Shaping a nanobody against a PTS sugar transporter subunit

A tyrosine on a strand, surrounded by acidic side chains, marks the site on our target, the PTS sugar transporter subunit IIBC from Eubacteriales. The binder is a 126-residue nanobody. Nothing here is measured: every structure and every effect is a prediction.

Target sequence: MNNIVVICEDINCGNKLQESAKEFNYNIEFEIQNEDTIINEISEKDIKDASAVLFVINKGIEEVNEIERFIDVEYYEVEPCIALENPKQVISEIIADLN

Starting nanobody: EVQLVESGGGLVQPGGSLRLSCAASGRTLSGNDMAWYRQAPGKGRELVAGIDSKGGTEYADSVKGRFTISRDNAKNTLYLQMNSLRPEDTAVYYCAAPAIRRSYPGGFDPDDFDYWGQGTLVTVSS

Predicted complex (target, then binder):
């Protein structure tokens, strides 16, 4: 299954990335973290089963809530502004790196 | 929007020094693989120095001991200190950064860099 897990701070980033990933036949499952709130929390199983994990955050990754789910997981990071401006570029680069 | 702007190039005599700067806007430079490349007339673009997401550095053999790459997170600026300049160092120098960061150092393959500055010319001549 071609699935990318995204942890973002803003639903707009998640939506743009999800729409862009469809052009590459990848599905995106994303959760949103706002301070102490997690919306659509992604399970550790789904994280481990994903083809890639992408954080779309302005904060340091150590500040991500329930970061224990990502122990020993390789991941990508991008600032929200880059993901909003160039969502297709972000997705295409991750996919190219995976293949 | 992400922009990289190089400065500090110019004309210098052999043995002289220059400090190149690359000011970044639209993102922070800390935690990124970044690099300086150069391109001399009639030649391909070559890596000069790189600094990875973990702070590790790499230098082309031709510049080791003479050039130092560094990053100032407070000023969001990448630097290249060039000492003991030689005529063969004459080139346009470019600052480069990727769009995404990896949880592991990605290396300094030019194909992995998405943002490039306009370049700053360094001429080393008598």
């Amino acid at each position: 299954m071609n699935n990318i897990v995204v942890i973002c701070e803003d639903i707009n980033c998640g939506n743009k990335l999800q729409e862009s990933a469809k052009e590459f036949n990848y599905n995106i499952e994303f959760e949103i973290q706002n301070e102490d709130t997690i919306i659509n929390e992604i399970s550790e199983k789904d994280i481990k089963d994903a083809s890639a994990v992408l954080f779309v955050i302005n904060k340091g990754i150590e500040e991500v809530n329930e970061i224990e789910r990502f122990i020993d997981v390789e991941y990508y990071e991008v600032e929200p502004c880059i993901a909003l401006e160039n969502p297709k570029q972000v997705i295409s680069e991750i996919i190219a790196d995976l293949n | 929007e992400v922009q990289l702007v190089e400065s500090g190039g110019g004309l210098v005599q052999p043995g002289g020094s220059l400090r190149l700067s690359c000011a970044a806007s639209g993102r922070t430079l800390s935690g990124n693989d970044m690099a300086w490349y150069r391109q001399a007339p009639g030649k391909g673009r070559e890596l000069v120095a790189g600094i990875d997401s973990k702070g590790g550095t790499e230098y082309a053999d031709s510049v080791k001991g003479r050039f130092t790459i560094s990053r100032d997170n407070a000023k969001n600026t990448l630097y290249l200190q060039m000492n003991s300049l030689r005529p063969e160092d004459t080139a346009v120098y470019y600052c480069a950064a990727p769009a995404i960061r990896r949880s592991y150092p990605g290396g300094f393959d030019p194909d992995d860099f998405d943002y490039w500055g306009q370049g700053t010319l360094v001429t080393v001549s008598s």

Numbering runs sequentially along each chain, without an antibody scheme. That tyrosine is target Tyr76, and the binder's CDR3 lies alongside it, with Arg101 and Ser103 making backbone hydrogen bonds to target Glu77 and Tyr75. Each candidate makes replacements in the current lead, the best binder so far, beginning with this one.

Q: Is the candidate with G56L, P98A, S103V and Y104R worse at binding than the current lead?

A: Yes, it is predicted to be far worse. Beforehand, binder Ser103 bonds to target Tyr75 and binder Tyr104 to target Asp97, while the other two positions make no steady contact. The candidate has no reliable pose, so the cause stays open.

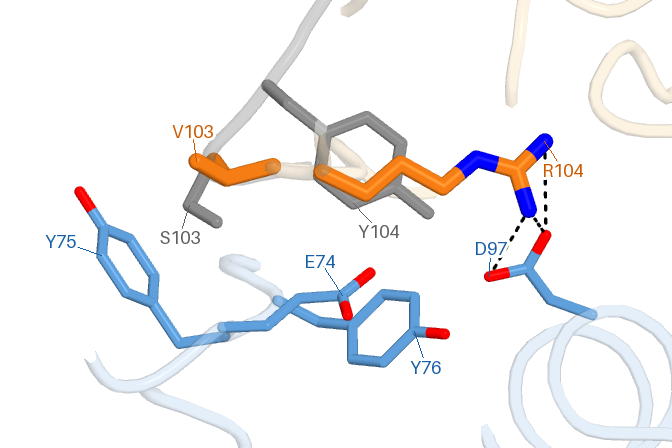
S103V and Y104R, with old side chains gray and new ones orange, beside target Glu74, Tyr75, Tyr76 and Asp97 in blue. The close-ups each come from a single predicted structure, whose polar contacts are dashed; the text follows the consensus of the predictions, so the two can differ.

Q: What is the call on G31R, Y104R, D112L and F113M: keep, cut, or indifferent?

A: Keep; predicted binding improves, and this becomes the current lead. In CDR1, Arg31 forms a salt bridge with target Glu77, where glycine had no contact. Binder Arg104 trades the tyrosine's hydrogen bond to target Asp97 for a salt bridge with Glu74. Binder positions 112 and 113 make no steady contact, so the new charge pairs are the likeliest explanation.

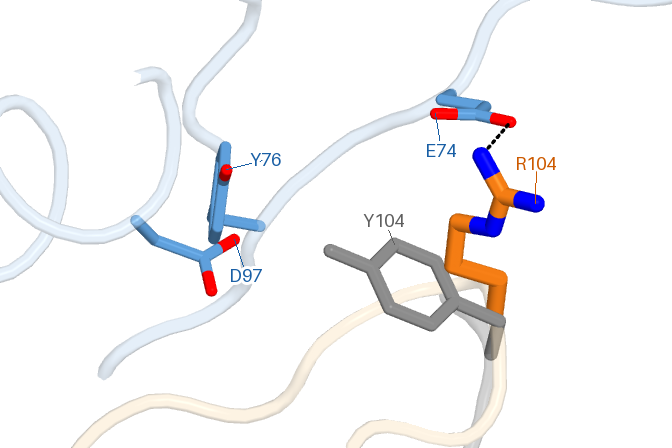
Y104R beside target Glu74, Tyr76 and Asp97.

Q: How do T28R, N32Q, R101F and Y115L change binding?

A: They erode predicted binding. Binder Phe101 keeps the backbone bond to target Glu77 but cannot make arginine's salt bridges to Glu77 and Glu79. Binder Leu115 loses the tyrosine's contact with target Ile82, and neither CDR1 replacement engages. The lost charge pairing probably contributes.

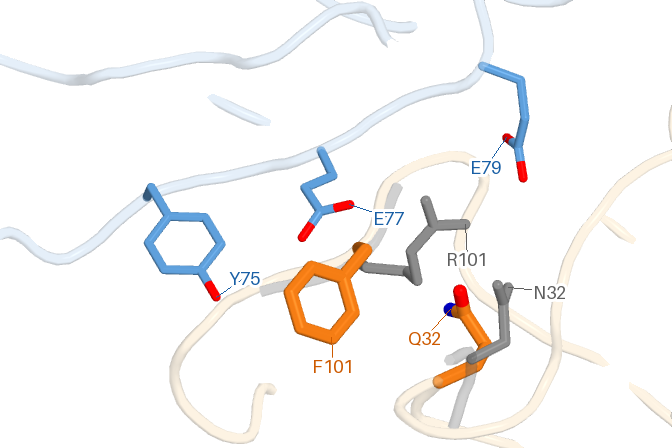
R101F and N32Q with target Tyr75, Glu77 and Glu79.

Q: How would binding shift if the binder took on P98S and G107N?

A: It is predicted to strengthen, making this the current lead. In CDR3, Asn107 offers an amide that hydrogen-bonds to target Asp97, which glycine did not reach. Binder Arg104 also gains bonds to target Tyr76 and the Asp97 backbone. Binder Ser98 has no steady contact, though removing proline may let the loop settle differently.

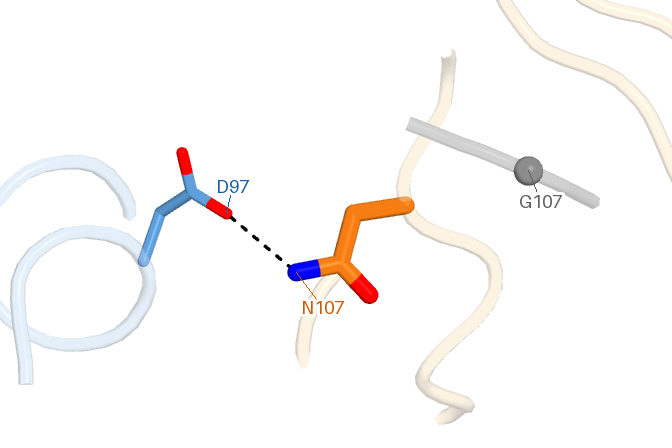
G107N beside target Asp97.

Q: With R27I, R104Y, N107M and D114K, would the binder lose grip?

A: Yes, its modelled grip loosens greatly. Binder Tyr104 still makes hydrogen bonds but forfeits salt bridges to target Glu74 and Asp97. Binder Met107 loses the bond to target Asp97, and binder Ile27 leaves target Ile82. Lys114 of the binder removes a repulsion from target Glu93, apparently too little compensation.

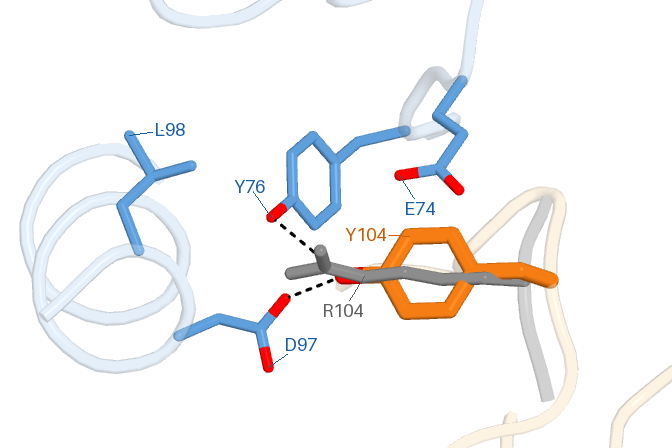
R104Y among target Glu74, Tyr76, Asp97 and Leu98.

Q: Do I100S, R101E, S103V and L112D represent an improvement in binding?

A: No, a large predicted regression, with no dependable pose. In the current lead, Ile100 nestles against target Tyr76, Val78, Val90 and Glu93, a largely nonpolar surface that serine would cover poorly. The new acids at binder positions 101 and 112 would also face target glutamates, so several causes are plausible.

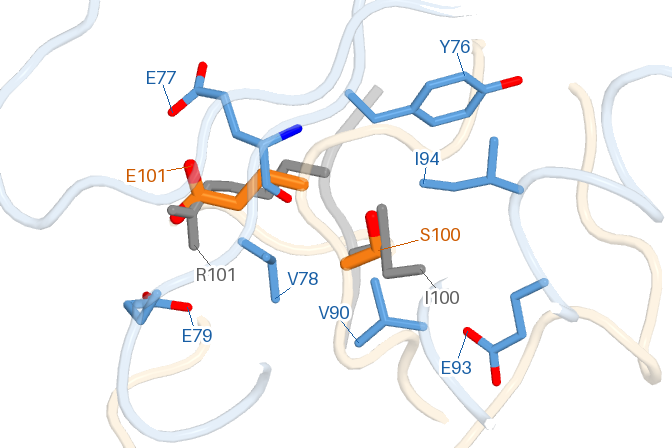
R101E and I100S laid onto the earlier design's pose, near target Tyr76, Glu77, Val78, Glu79 and Val90.

Q: Is the candidate with S53G and P110E worse at binding than the current lead?

A: No, they are predicted to be comparable, and the current lead stays. Neither position, one in CDR2 and one in CDR3, holds a steady target contact before or after.

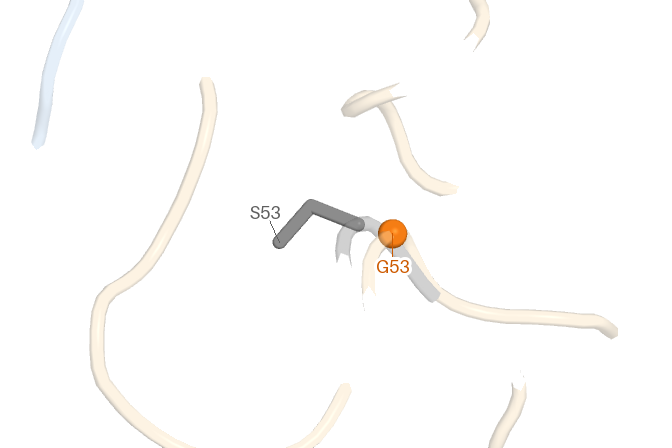
S53G, with no target residue near enough to draw.

Q: What is the call on R101E, R102V, L112N and D114G: keep, cut, or indifferent?

A: Cut; predicted binding worsens sharply. Binder Glu101 retains its backbone bond but sets a negative charge beside target Glu77. Binder Val102 still touches target Tyr76 but loses the salt bridge to Asp97, and binder Asn112 only grazes the target helix. New backbone bonds to target Glu93, including one from binder Gly114, seem unable to offset this.

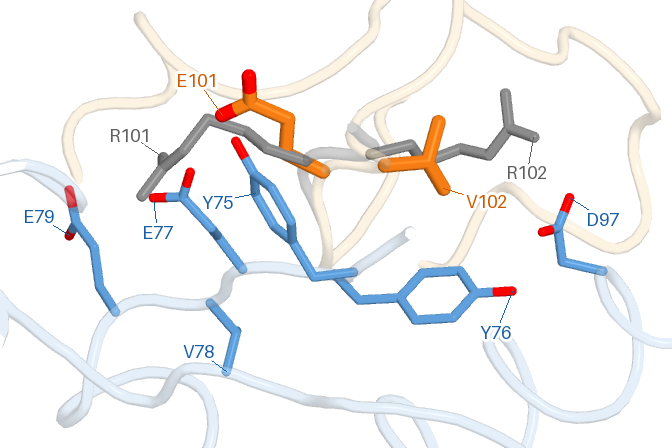
R101E and R102V with target Tyr76, Glu77, Glu79 and Asp97.

Q: Briefly, how do R27N, S103I, R104Y and L112N change binding?

A: They severely erode predicted binding, and no trustworthy pose emerges. All four positions touch the target in the current lead. Losing binder Arg104's salt bridges may hurt, and a branched isoleucine may crowd the spot where binder Ser103 bonds to the backbone of target Tyr75.

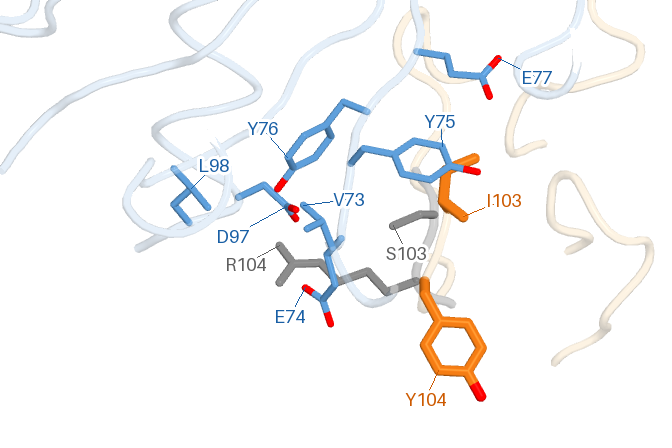
R104Y and S103I with target Glu74, Tyr75, Tyr76 and Asp97.

Q: How would binding shift with G106A and P110E?

A: It is predicted to weaken. Contacts do not explain this, since neither CDR3 position steadily touches the target. P110E is tolerated alongside S53G, so the loop may need glycine's flexibility at 106, though G106A is never tried alone.

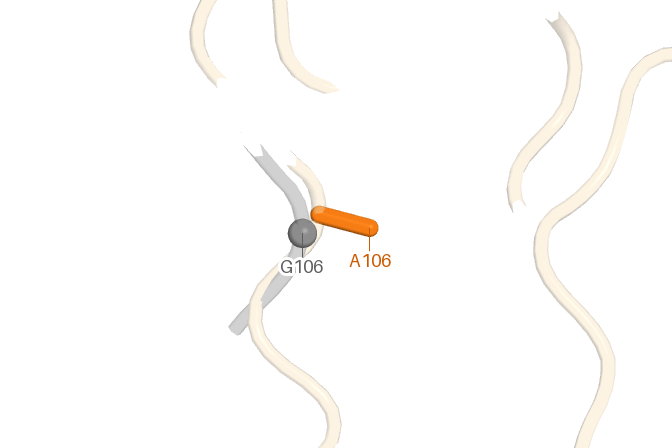
G106A, with no target residue within drawing range.

Q: With A99R, R102E, R104K and L112R, would the binder lose grip?

A: Yes, its predicted grip loosens greatly, and its placement becomes uncertain. R102E reverses a charge that pairs with target Asp97, while lysine at binder position 104 offers fewer hydrogen bonds than arginine. The two new arginines bring no rescue, suggesting that where a charge sits matters.

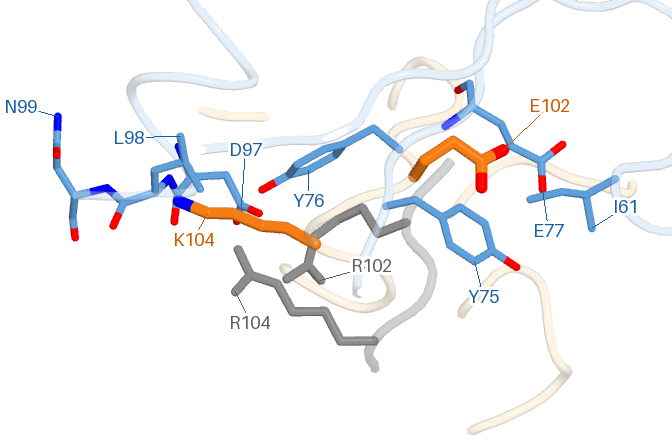
R102E and R104K laid onto the earlier design's pose, near target Tyr75, Tyr76, Glu77 and Asp97.

Q: Do R31N, N32S, L112D and M113F amount to an improvement in binding?

A: No, a large computed regression. Binder Asn31 loses the salt bridge to target Glu77. Where binder Leu112 rested against target Glu93, aspartate now brings like charge close to target Asp97, and binder Asn107 loses its bond to that residue. The other two replacements make no steady contact, so poorer charge matching is the likely cause.

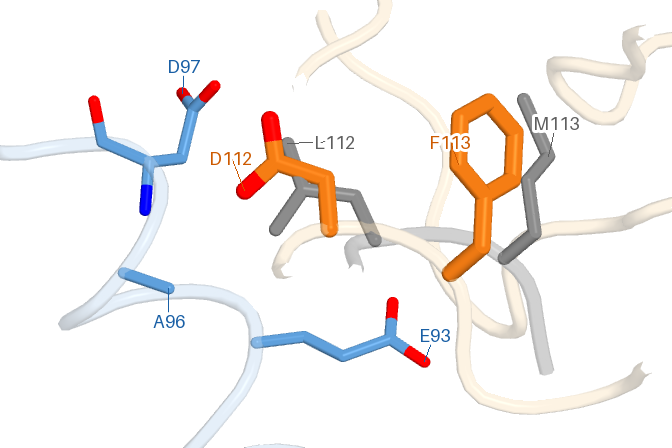
L112D and M113F near target Glu93, Ala96 and Asp97.

Q: Is the candidate with R31N, S103G, D114N and Y115M worse at binding than the current lead?

A: Yes, far worse in the prediction. Binder Asn31 again gives up target Glu77. Binder Gly103 keeps the backbone pairing with target Tyr75 but lacks serine's additional hydrogen bond and packing, and binder Met115 loses a faint touch on target Ile82. These losses appear to outweigh binder Asn114's new bond to target Glu93.

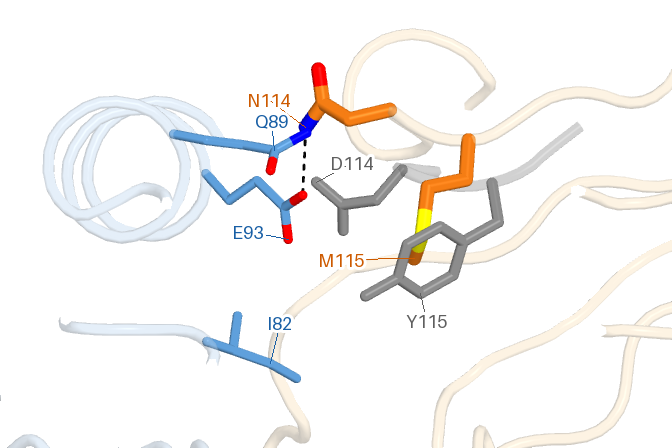
D114N and Y115M near target Ile82, Gln89 and Glu93.

Q: What is the call on I100T, S103I, N107G and L112D: keep, cut, or indifferent?

A: Cut; predicted binding falls steeply, leaving no credible pose to inspect. Judging from the old contacts, the candidate makes two nonpolar packing residues polar and removes the side chains that bond to target Tyr75 and Asp97. Any of these could contribute.

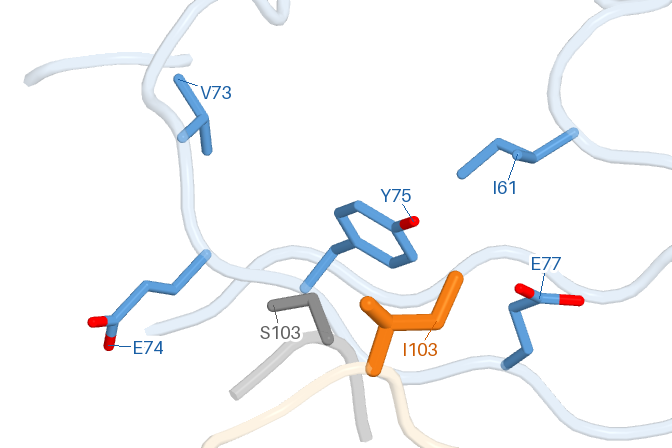
S103I laid onto the earlier design's pose, near target Ile61, Val73, Glu74 and Tyr75.

Q: In short, how do R31Y and Y115R change binding?

A: They erode modelled binding. Binder Arg115 gains a salt bridge with target Glu85, where tyrosine only brushed Ile82, but binder Tyr31 loses the bridge to target Glu77. The two bridges do not seem to be of equal value.

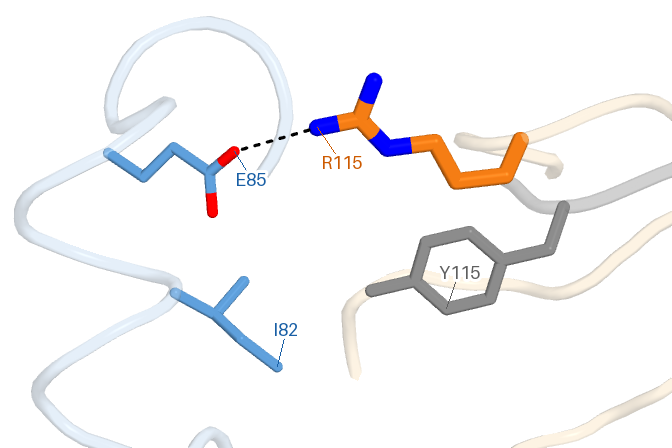
Y115R beside target Ile82 and Glu85.

Q: How would binding shift if the binder took on R27F, R102K, R104I and N107K?

A: It is expected to weaken greatly. Binder Lys102 preserves the salt bridge to target Asp97, but binder Ile104 merely rests on target Glu74, with all of arginine's polar bonds gone. Binder Lys107 hardly reaches target Asp97, and binder Phe27 leaves target Ile82. The thinned polar network probably explains much of the drop.

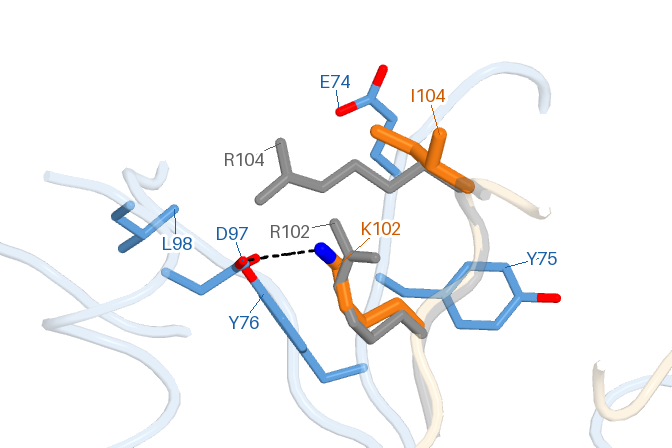
R102K and R104I with target Glu74, Tyr75, Tyr76 and Asp97.

Q: With I100S and R104I, would the binder lose grip?

A: Yes, its computed grip loosens greatly, and no pose is convincing. One replacement shrinks the side chain covering target Val78 and Val90, and the other removes the charge paired with target Glu74 and Asp97. Their shares cannot be separated.

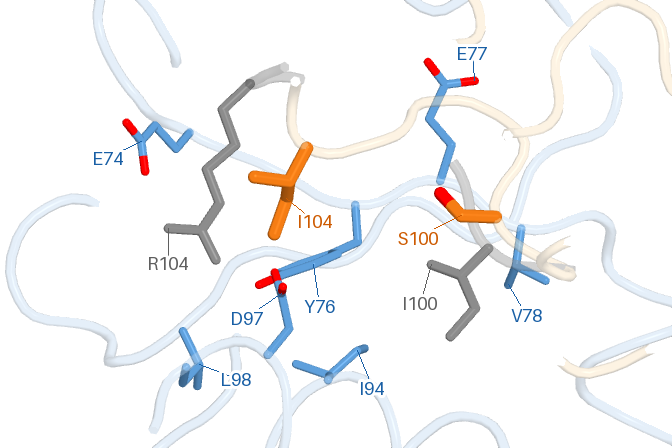
I100S and R104I laid onto the earlier design's pose, near target Glu74, Tyr76, Val78 and Asp97.

Q: Do S53G, E58K, D109Y and D111S represent an improvement in binding?

A: Yes, a predicted improvement, and this becomes the current lead. Direct contacts explain little: none of the old residues steadily touches the target, and of the new ones only Ser111 grazes target Glu93. Removing three acids and adding a lysine may ease longer-range repulsion from this acidic target.

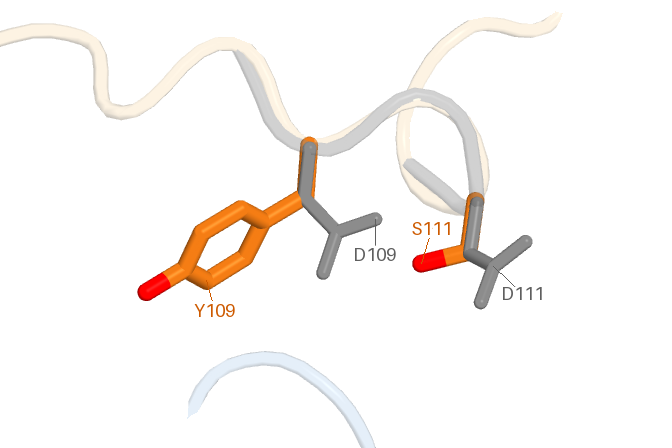
D111S and D109Y, with no target residue close enough to draw.

Q: Is the candidate with R27I, R31H, R101D and S111Q worse at binding than the current lead?

A: Yes, it is predicted to be far worse, with no reliable pose. It removes three arginines that bridge to target Glu77 or Glu79 and puts an acid in place of one. That probably matters more than changing the binder's lightly engaged Ser111.

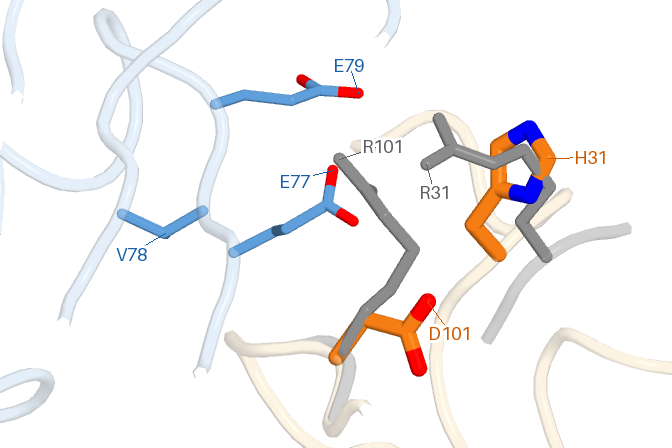
R101D and R31H with target Glu77, Val78 and Glu79.

The best design overall carries G31R, S53G, E58K, P98S, Y104R, G107N, D109Y, D111S, D112L and F113M. It is predicted to bind far better than the start, with a confidently modelled interface.

Final nanobody: EVQLVESGGGLVQPGGSLRLSCAASGRTLSRNDMAWYRQAPGKGRELVAGIDGKGGTKYADSVKGRFTISRDNAKNTLYLQMNSLRPEDTAVYYCAASAIRRSRPGNFYPSLMDYWGQGTLVTVSS

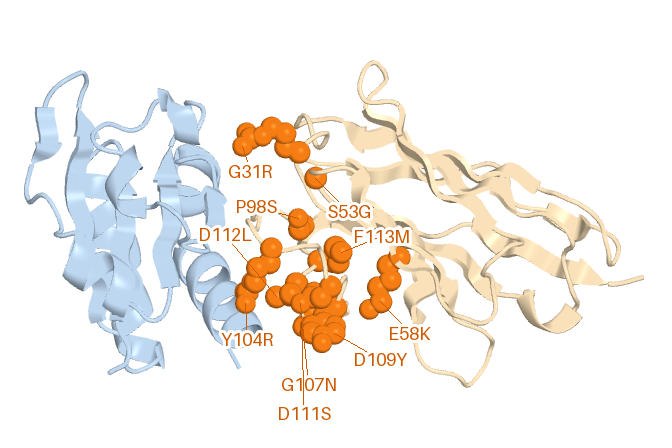
The whole final complex, with the target pale blue, the binder pale orange and side chains that differ from the start as orange spheres.

The predictions favor a binder that pairs its CDR3 backbone with the target strand and meets the surrounding acids with well-placed arginines. Binder Arg27, Arg31 and Arg101 serve target Glu77 and Glu79, while binder Arg102 and Arg104 cover target Asp97 and Glu74, helped by the amide of binder Asn107. They also favor nonpolar side chains at binder positions 100, against target Tyr76 and Val90, and 112, against the target helix, along with a small serine at binder position 103 to bond with target Tyr75.

They disfavor acids at binder positions 101, 102 and 112, polar residues at 100, branched ones at 103, and giving up arginine at 31, 101 or 104. Shedding acids outside the direct interface may help, and binder Gly106 is probably best kept. Because the replacements always come in groups, each of these preferences is an inference.